Scientist: The target is the MD-2-related lipid-recognition protein from Phycitinae: MDPRLYVFLAAITAASAFNAAFESCSEKCTVSEVRIEPCKSLKYCLFRLGSNASISFDFTPNFSATELETAIYSDEHHAKLTSIGNNGIVNACLHTPCPLEPGRQQTFNFTLYIGKKLPPAKYQFRWQVWNKNNEEEFCCLKTNIKLKK

The starting minibinder is: SNDEFLDNDDEEVKDLFEWAKGYLTPEEAAAYKAEYERLKKSGDKKALRKFKEDFLAEMLKRAQ

Structure prediction before any mutation:
Amino acid sequence: MDPRLYVFLAAITAASAFNAAFESCSEKCTVSEVRIEPCKSLKYCLFRLGSNASISFDFTPNFSATELETAIYSDEHHAKLTSIGNNGIVNACLHTPCPLEPGRQQTFNFTLYIGKKLPPAKYQFRWQVWNKNNEEEFCCLKTNIKLKK
Amino acid sequence: SNDEFLDNDDEEVKDLFEWAKGYLTPEEAAAYKAEYERLKKSGDKKALRKFKEDFLAEMLKRAQ
């Protein structure tokens, strides 16, 4: 058995995501479970500047959509940081199956790089996925994140 | 609650000042630290929150 394969398999098993506490922020989309890595606490998740962080969440939209976009925003207290980690709007169909069908639960997966220049502060991250062609149709959740060097 | 999480703490503020020190003169850093301590003693949580937001906004402008 290849020692490099053991390390890879251990990383896969150690990558089990933590079921994170979250706040719902969408009415047209139900978020049922949120998994974040790294995370060890239901109070907040700690991310290191210059490292990656991953989210996986299950959602059930009540709308159809063929084109999806996603971004990460700060909470209202940090609204000046409108996108954190990926510097913009991303095609969400790369991270969950498109098209969306009303009533069909599916999973969104995303890995973000935590930029080294971000202020090491406490944030409420707002994770949003929306219909590119009707931005009132969206899925949304908020999580408590602390950034540390 | 989320409001309690977002309340300032001394560790966060220390980390923020360390992060910002390359954007500040020693005089500016002393003034910001003094204002933080004044607001902390006052117990005015809204003013402390606004101080952090204003500080971050100014430092991010300088980092551009």

Colleague: Every structure and binding effect here is a computational prediction, not a measurement.

Scientist: Compared with the starting design, our baseline, does swapping the binder's Asp9 to Tyr improve binding?

Colleague: No, predicted binding declines sharply. Asp9 sits in a binder loop and forms a salt bridge with the target's Lys122. Tyrosine has no charge to offer that lysine, which may be why the mutant finds no reliable placement.

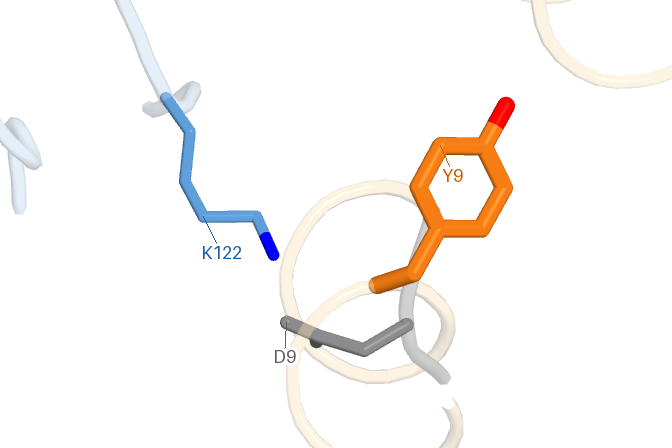
Asp9 to Tyr near Lys122, overlaid on the earlier pose, with the old side chain gray, the new one orange and target residues blue. In every panel, a dashed line is a polar contact in that particular model; the discussion ignores those that don't recur across predictions.

Scientist: Is Leu6 to Gln with Asp15 to Arg an improvement?

Colleague: No, a large predicted regression, with no dependable pose. Leu6, in helix 1, rests against the target's His77 and Tyr123, while Asp15, in helix 2, touches its Pro120 and pairs with its Lys148. Glutamine is less hydrophobic and arginine could repel the lysine, so either swap may be responsible.

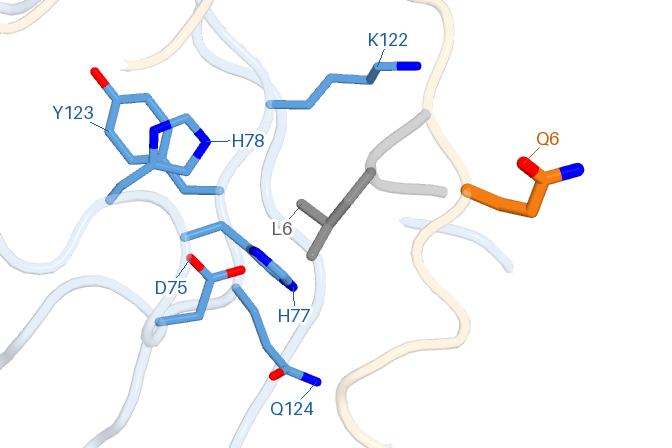
Leu6 to Gln, overlaid on the earlier pose, near the target's His77 and Tyr123.

Scientist: Could Asn2 to Tyr with Trp19 to Gln cost the binder some grip?

Colleague: Yes, the modelled grip loosens greatly. Tyr2 trades hydrogen bonds to the target's Glu23 and Asn144 for contact with its Tyr123 and Gln124. In helix 2, Trp19 covers the target's loop from Leu118 to Pro120. Glutamine still hydrogen-bonds to that loop's backbone but lies against only Pro120. Losing the broad ring plausibly hurts, though the swaps can't be separated.

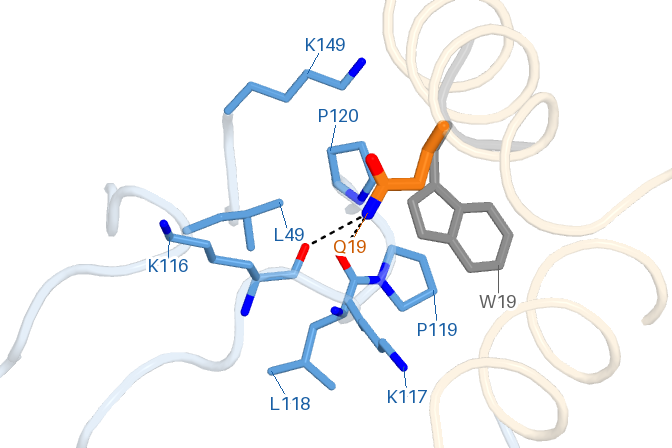
Trp19 to Gln beside the target's loop from Lys116 to Pro120.

Scientist: Does combining Asp3 to Leu, Glu12 to Trp and Trp19 to Glu improve on the baseline?

Colleague: No, predicted binding falls steeply, and the pose becomes uncertain. Asp3 only grazes the target's His77, but Glu12, in helix 2, lies against its Ala121 and Lys122, and Trp19 covers its proline pair. The mutant removes an acid beside a lysine and puts another on a nonpolar patch, and both seem unfavorable.

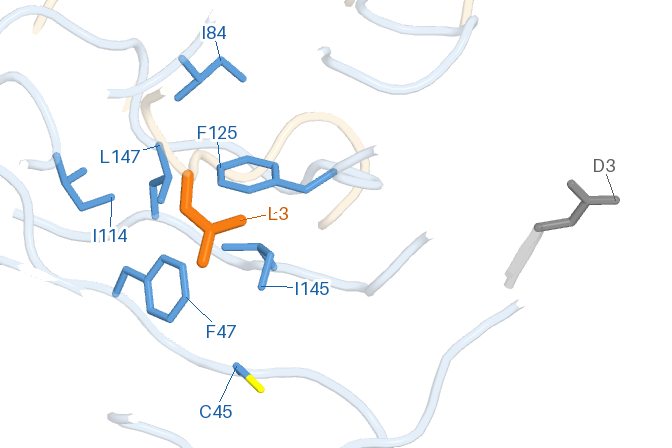
Asp3 to Leu, overlaid on the earlier pose, with target residues including Phe47, Phe125 and Ile145.

Scientist: Does Asn2 to Asp with Asn8 to Gln represent an improvement?

Colleague: Yes, a predicted improvement, and both swaps enter the baseline. Asp2 loses the old hydrogen bonds and just brushes the target's Asn144. In the binder's loop, Asn8 has no steady contact, whereas the longer Gln8 reaches the target's Ala121 and Lys122 and hydrogen-bonds to the Lys122 backbone. The binder's Glu12 gains salt bridges to the target's Lys122 and Lys146, while its Asp9 and Glu11 lose theirs. Gln8 looks the likelier contributor, but neither swap appears alone.

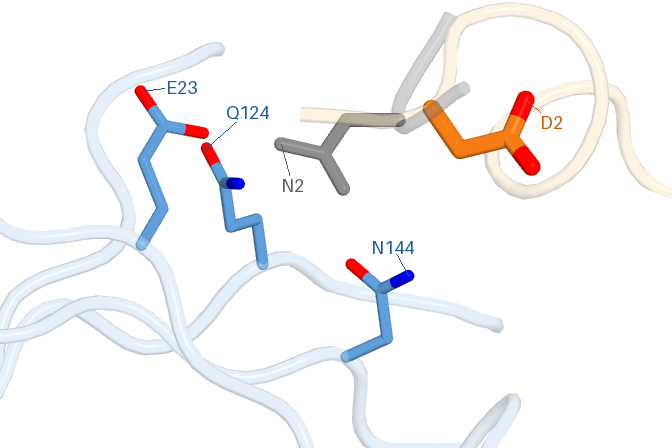
Asn2 to Asp near the target's Glu23, Gln124 and Asn144.

Scientist: Could Phe5 to Gln, Glu12 to Asp and Ala63 to Tyr together weaken the grip?

Colleague: Yes, the predicted grip is far weaker, with no convincing pose. Phe5, in helix 1, nestles among the target's Tyr44, Lys122, Asn144 and Ile145, where glutamine would be a poor substitute for a ring. Asp12 shortens the acid serving the target's Lys122 and Lys146, and Tyr63 adds bulk near its Lys117. This mutant alone can't assign the blame.

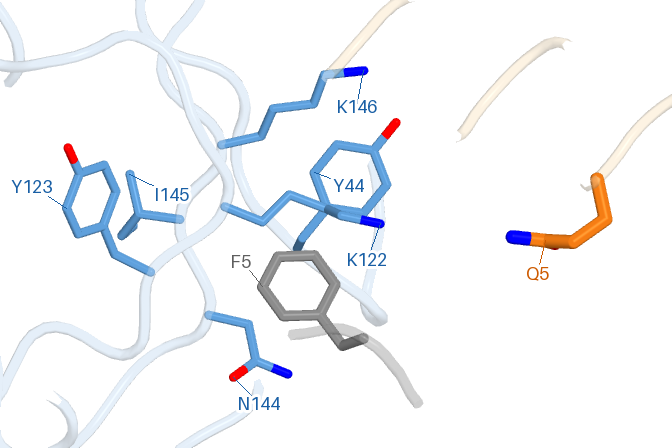
Phe5 to Gln among the target's Tyr44, Lys122, Asn144 and Ile145.

Scientist: Against the baseline, is binding better with Asp2 to Glu, Glu18 to Asp and Leu60 to Arg?

Colleague: No, it is predicted to be much worse. Positions 2 and 18 make little contact before or after. Leu60, in helix 4, touches the target's His77, Pro119 and Tyr123, and arginine keeps only Pro119. The binder shifts, pulling Phe5 off much of its site. A charge may sit badly among those rings, although the other swaps could contribute.

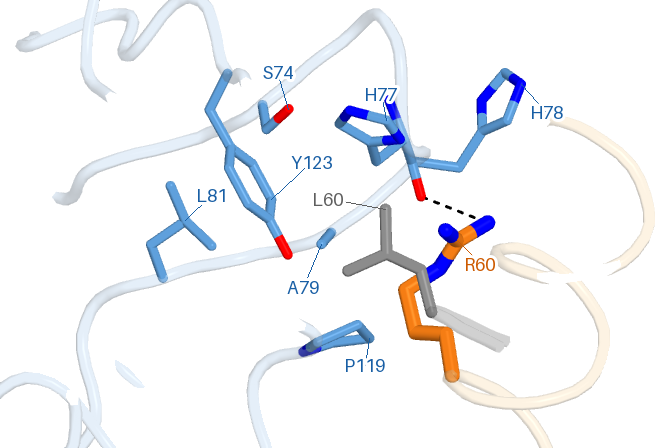
Leu60 to Arg near the target's His77, Pro119 and Tyr123.

Scientist: Is Glu12 to Trp by itself an improvement?

Colleague: No, a major computed regression, leaving no trustworthy pose. Glu12 bridges the target's Lys122 and Lys146. A bulky, neutral ring can't make those salt bridges, which suggests this spot needs a negative charge.

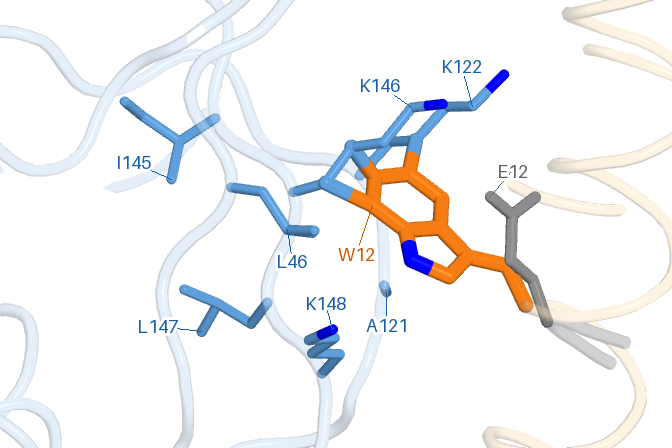
Glu12 to Trp near the target's Lys122 and Lys146.

Scientist: Might Gln8 to Asp, Lys14 to Glu and Ala57 to Lys cost some grip?

Colleague: Yes, a great deal in the prediction. Asp8 loses glutamine's hydrogen bond and only skims the target's Lys122. Position 14 stays out of contact, and position 57 goes from grazing the target's His77 to grazing its His78. The pose moves, and the binder's Leu6 and Leu16 leave the target's Tyr123 and Pro119, respectively. Shorter reach at position 8 is one possible cause.

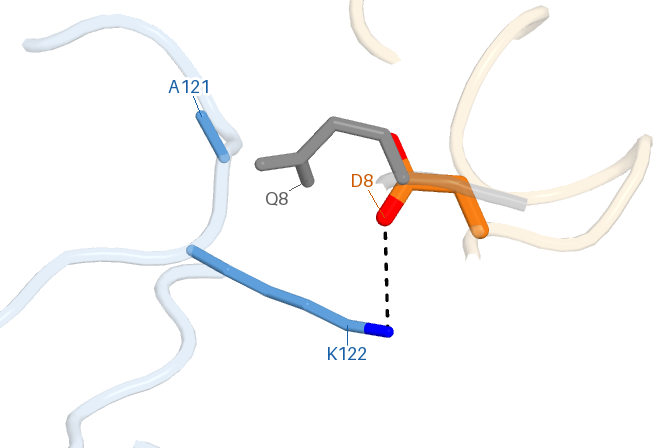
Gln8 to Asp beside the target's Ala121 and Lys122.

Scientist: Does Phe5 to Ile bind better than the baseline?

Colleague: No, predicted binding drops heavily, and no pose is credible. Isoleucine is still hydrophobic, so the site between the target's Tyr44, Lys122, Asn144 and Ile145 seems to need the size and flat shape of phenylalanine as well.

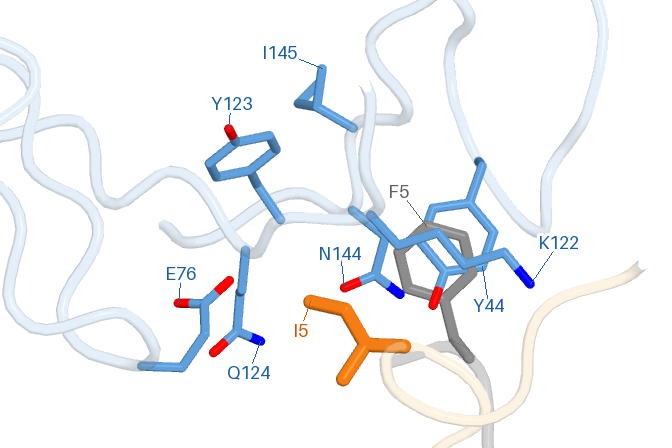
Phe5 to Ile near the target's Tyr44, Lys122, Asn144 and Ile145.

Scientist: Is the Glu11 to Leu mutant an improvement?

Colleague: No, a large predicted regression, without a settled pose. Glu11, in helix 2, has no steady target contact in this baseline, so the contacts don't explain it. Its charge may matter at a distance, since in the starting design it pairs with the target's Lys146 and Lys148.

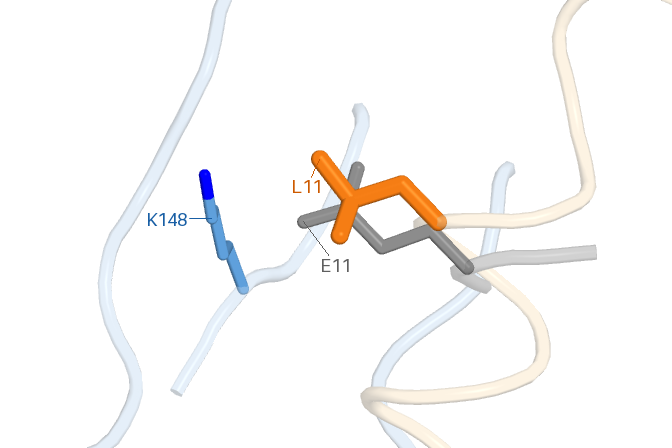
Glu11 to Leu near the target's Lys148.

Scientist: Could Asp15 to Pro loosen the grip?

Colleague: Yes, severely, and the model no longer places the binder reliably. Asp15 now only brushes the target's Pro120, so little direct contact is at stake. Proline lacks the backbone NH that a helix needs, so it may distort helix 2, and it also removes an acid near the target's lysines.

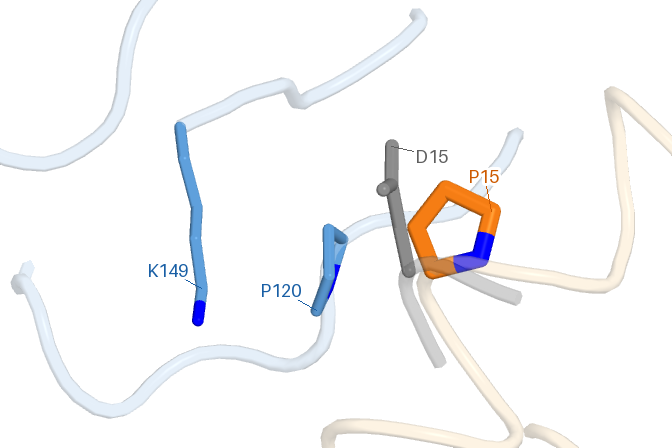
Asp15 to Pro near the target's Pro120 and Lys149.

Scientist: Compared with the baseline, does Leu16 to Tyr improve binding?

Colleague: No, computed binding declines a long way. Leu16, in helix 2, sits against the target's Pro119, while tyrosine makes only glancing contact with that residue and Pro120. The binder shifts and its Phe5 loses much of its packing, suggesting that the larger ring doesn't fit.

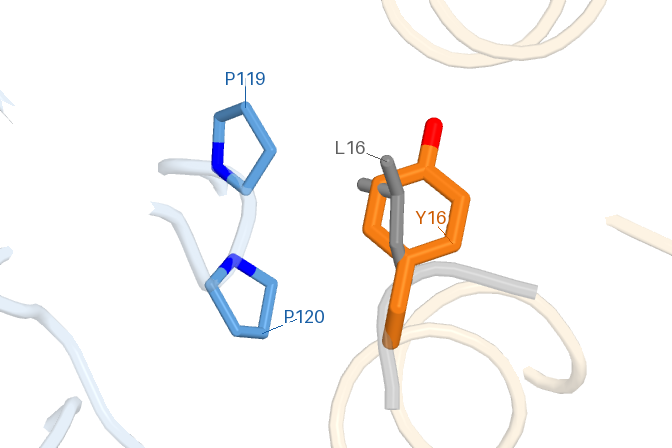
Leu16 to Tyr beside the target's Pro119 and Pro120.

Scientist: Does Asp15 to Glu represent an improvement?

Colleague: Yes, a predicted improvement, so it joins the baseline. Where aspartate just brushes the target's Pro120, glutamate settles against it, forms a salt bridge with the target's Lys148 and hydrogen-bonds to its Lys149 backbone. One extra methylene appears to bring the same charge within reach.

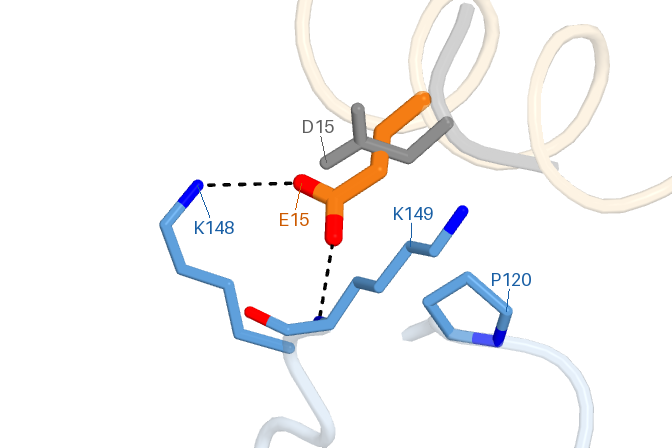
Asp15 to Glu with the target's Pro120, Lys148 and Lys149.

Scientist: Could Glu12 to Asp, on its own, cost some grip?

Colleague: No, the predicted grip tightens, and the swap is kept. Aspartate gives up glutamate's packing against the target's Lys122 and Lys146 but retains the salt bridges, and the binder's Glu15 now also lies along the target's Lys148. Charge seems to matter more than bulk here. The earlier loss involving Asp12 therefore probably comes from its companion swaps, though the baseline differs.

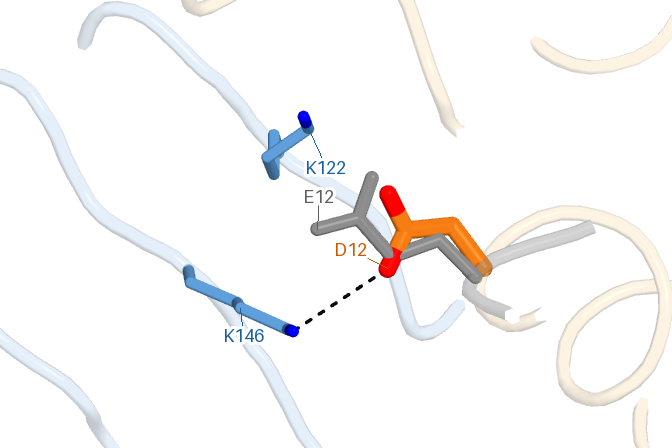
Glu12 to Asp with the target's Lys122 and Lys146.

Scientist: Does the mutant with Ala20 to Ser, Glu53 to Arg and Leu56 to Ile bind better than the baseline?

Colleague: Yes, predicted binding improves, and all three are carried forward. In helix 4, Glu53 sits close to the like-charged Glu76 of the target, and arginine turns that into a salt bridge. Ile56 keeps leucine's contacts with the target's His77, Ala121 and Tyr123 but loses Pro119, while position 20 stays out of contact. The binder's Arg49 also pairs with that Glu76, and its Gln64 hydrogen-bonds to the target backbone at Lys80 and Thr82. The charge reversal is an appealing explanation, but it isn't isolated.

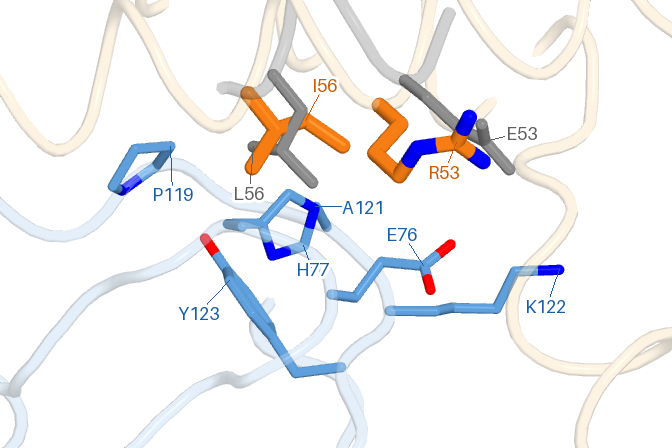
Leu56 to Ile and Glu53 to Arg near the target's Glu76, His77, Ala121 and Tyr123.

Scientist: Which design comes out best overall?

Colleague: That last mutant, which has a confidently modelled interface and is predicted to bind far better than the starting design: SDDEFLDQDDEDVKELFEWSKGYLTPEEAAAYKAEYERLKKSGDKKALRKFKRDFIAEMLKRAQ

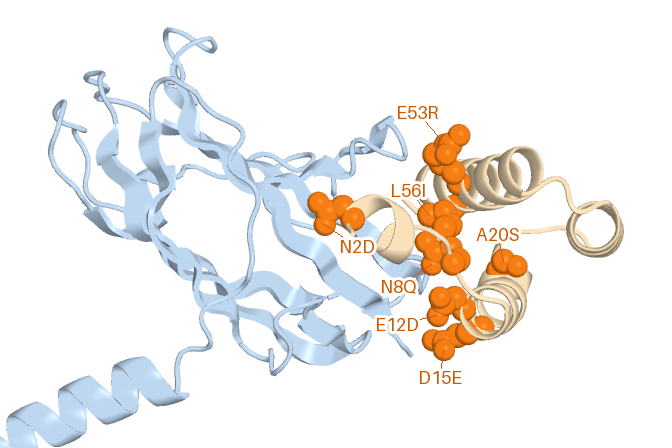
The final complex, with the target pale blue, the binder pale orange and side chains that differ from the start as orange spheres.

Scientist: So what does this target want from a binder?

Colleague: The predictions favor acids facing its lysines, with length suited to the position: Asp12 for the target's Lys122 and Lys146, and Glu15 for its Lys148. The target's Glu76 appears to prefer positive partners, supplied by the binder's Arg49 and Arg53. In the binder's loop, Gln8 and the Asp7 backbone hydrogen-bond to the target's Lys122.

They also favor well-fitted nonpolar side chains. The binder's Phe5 fills the site by the target's Tyr44 and Ile145, while its Leu16 and Trp19 cover the loop around the target's Pro119. Its Leu6, Ile56 and Leu60 share the surface around the target's His77 and Tyr123.

The changes to avoid are replacing the ring at binder position 5, enlarging position 16, putting proline at 15, and trading the acids at 9, 11 or 12 for hydrophobic residues. Polar or charged replacements at 6, 19 and 60 also look risky, though that evidence comes only from combined swaps.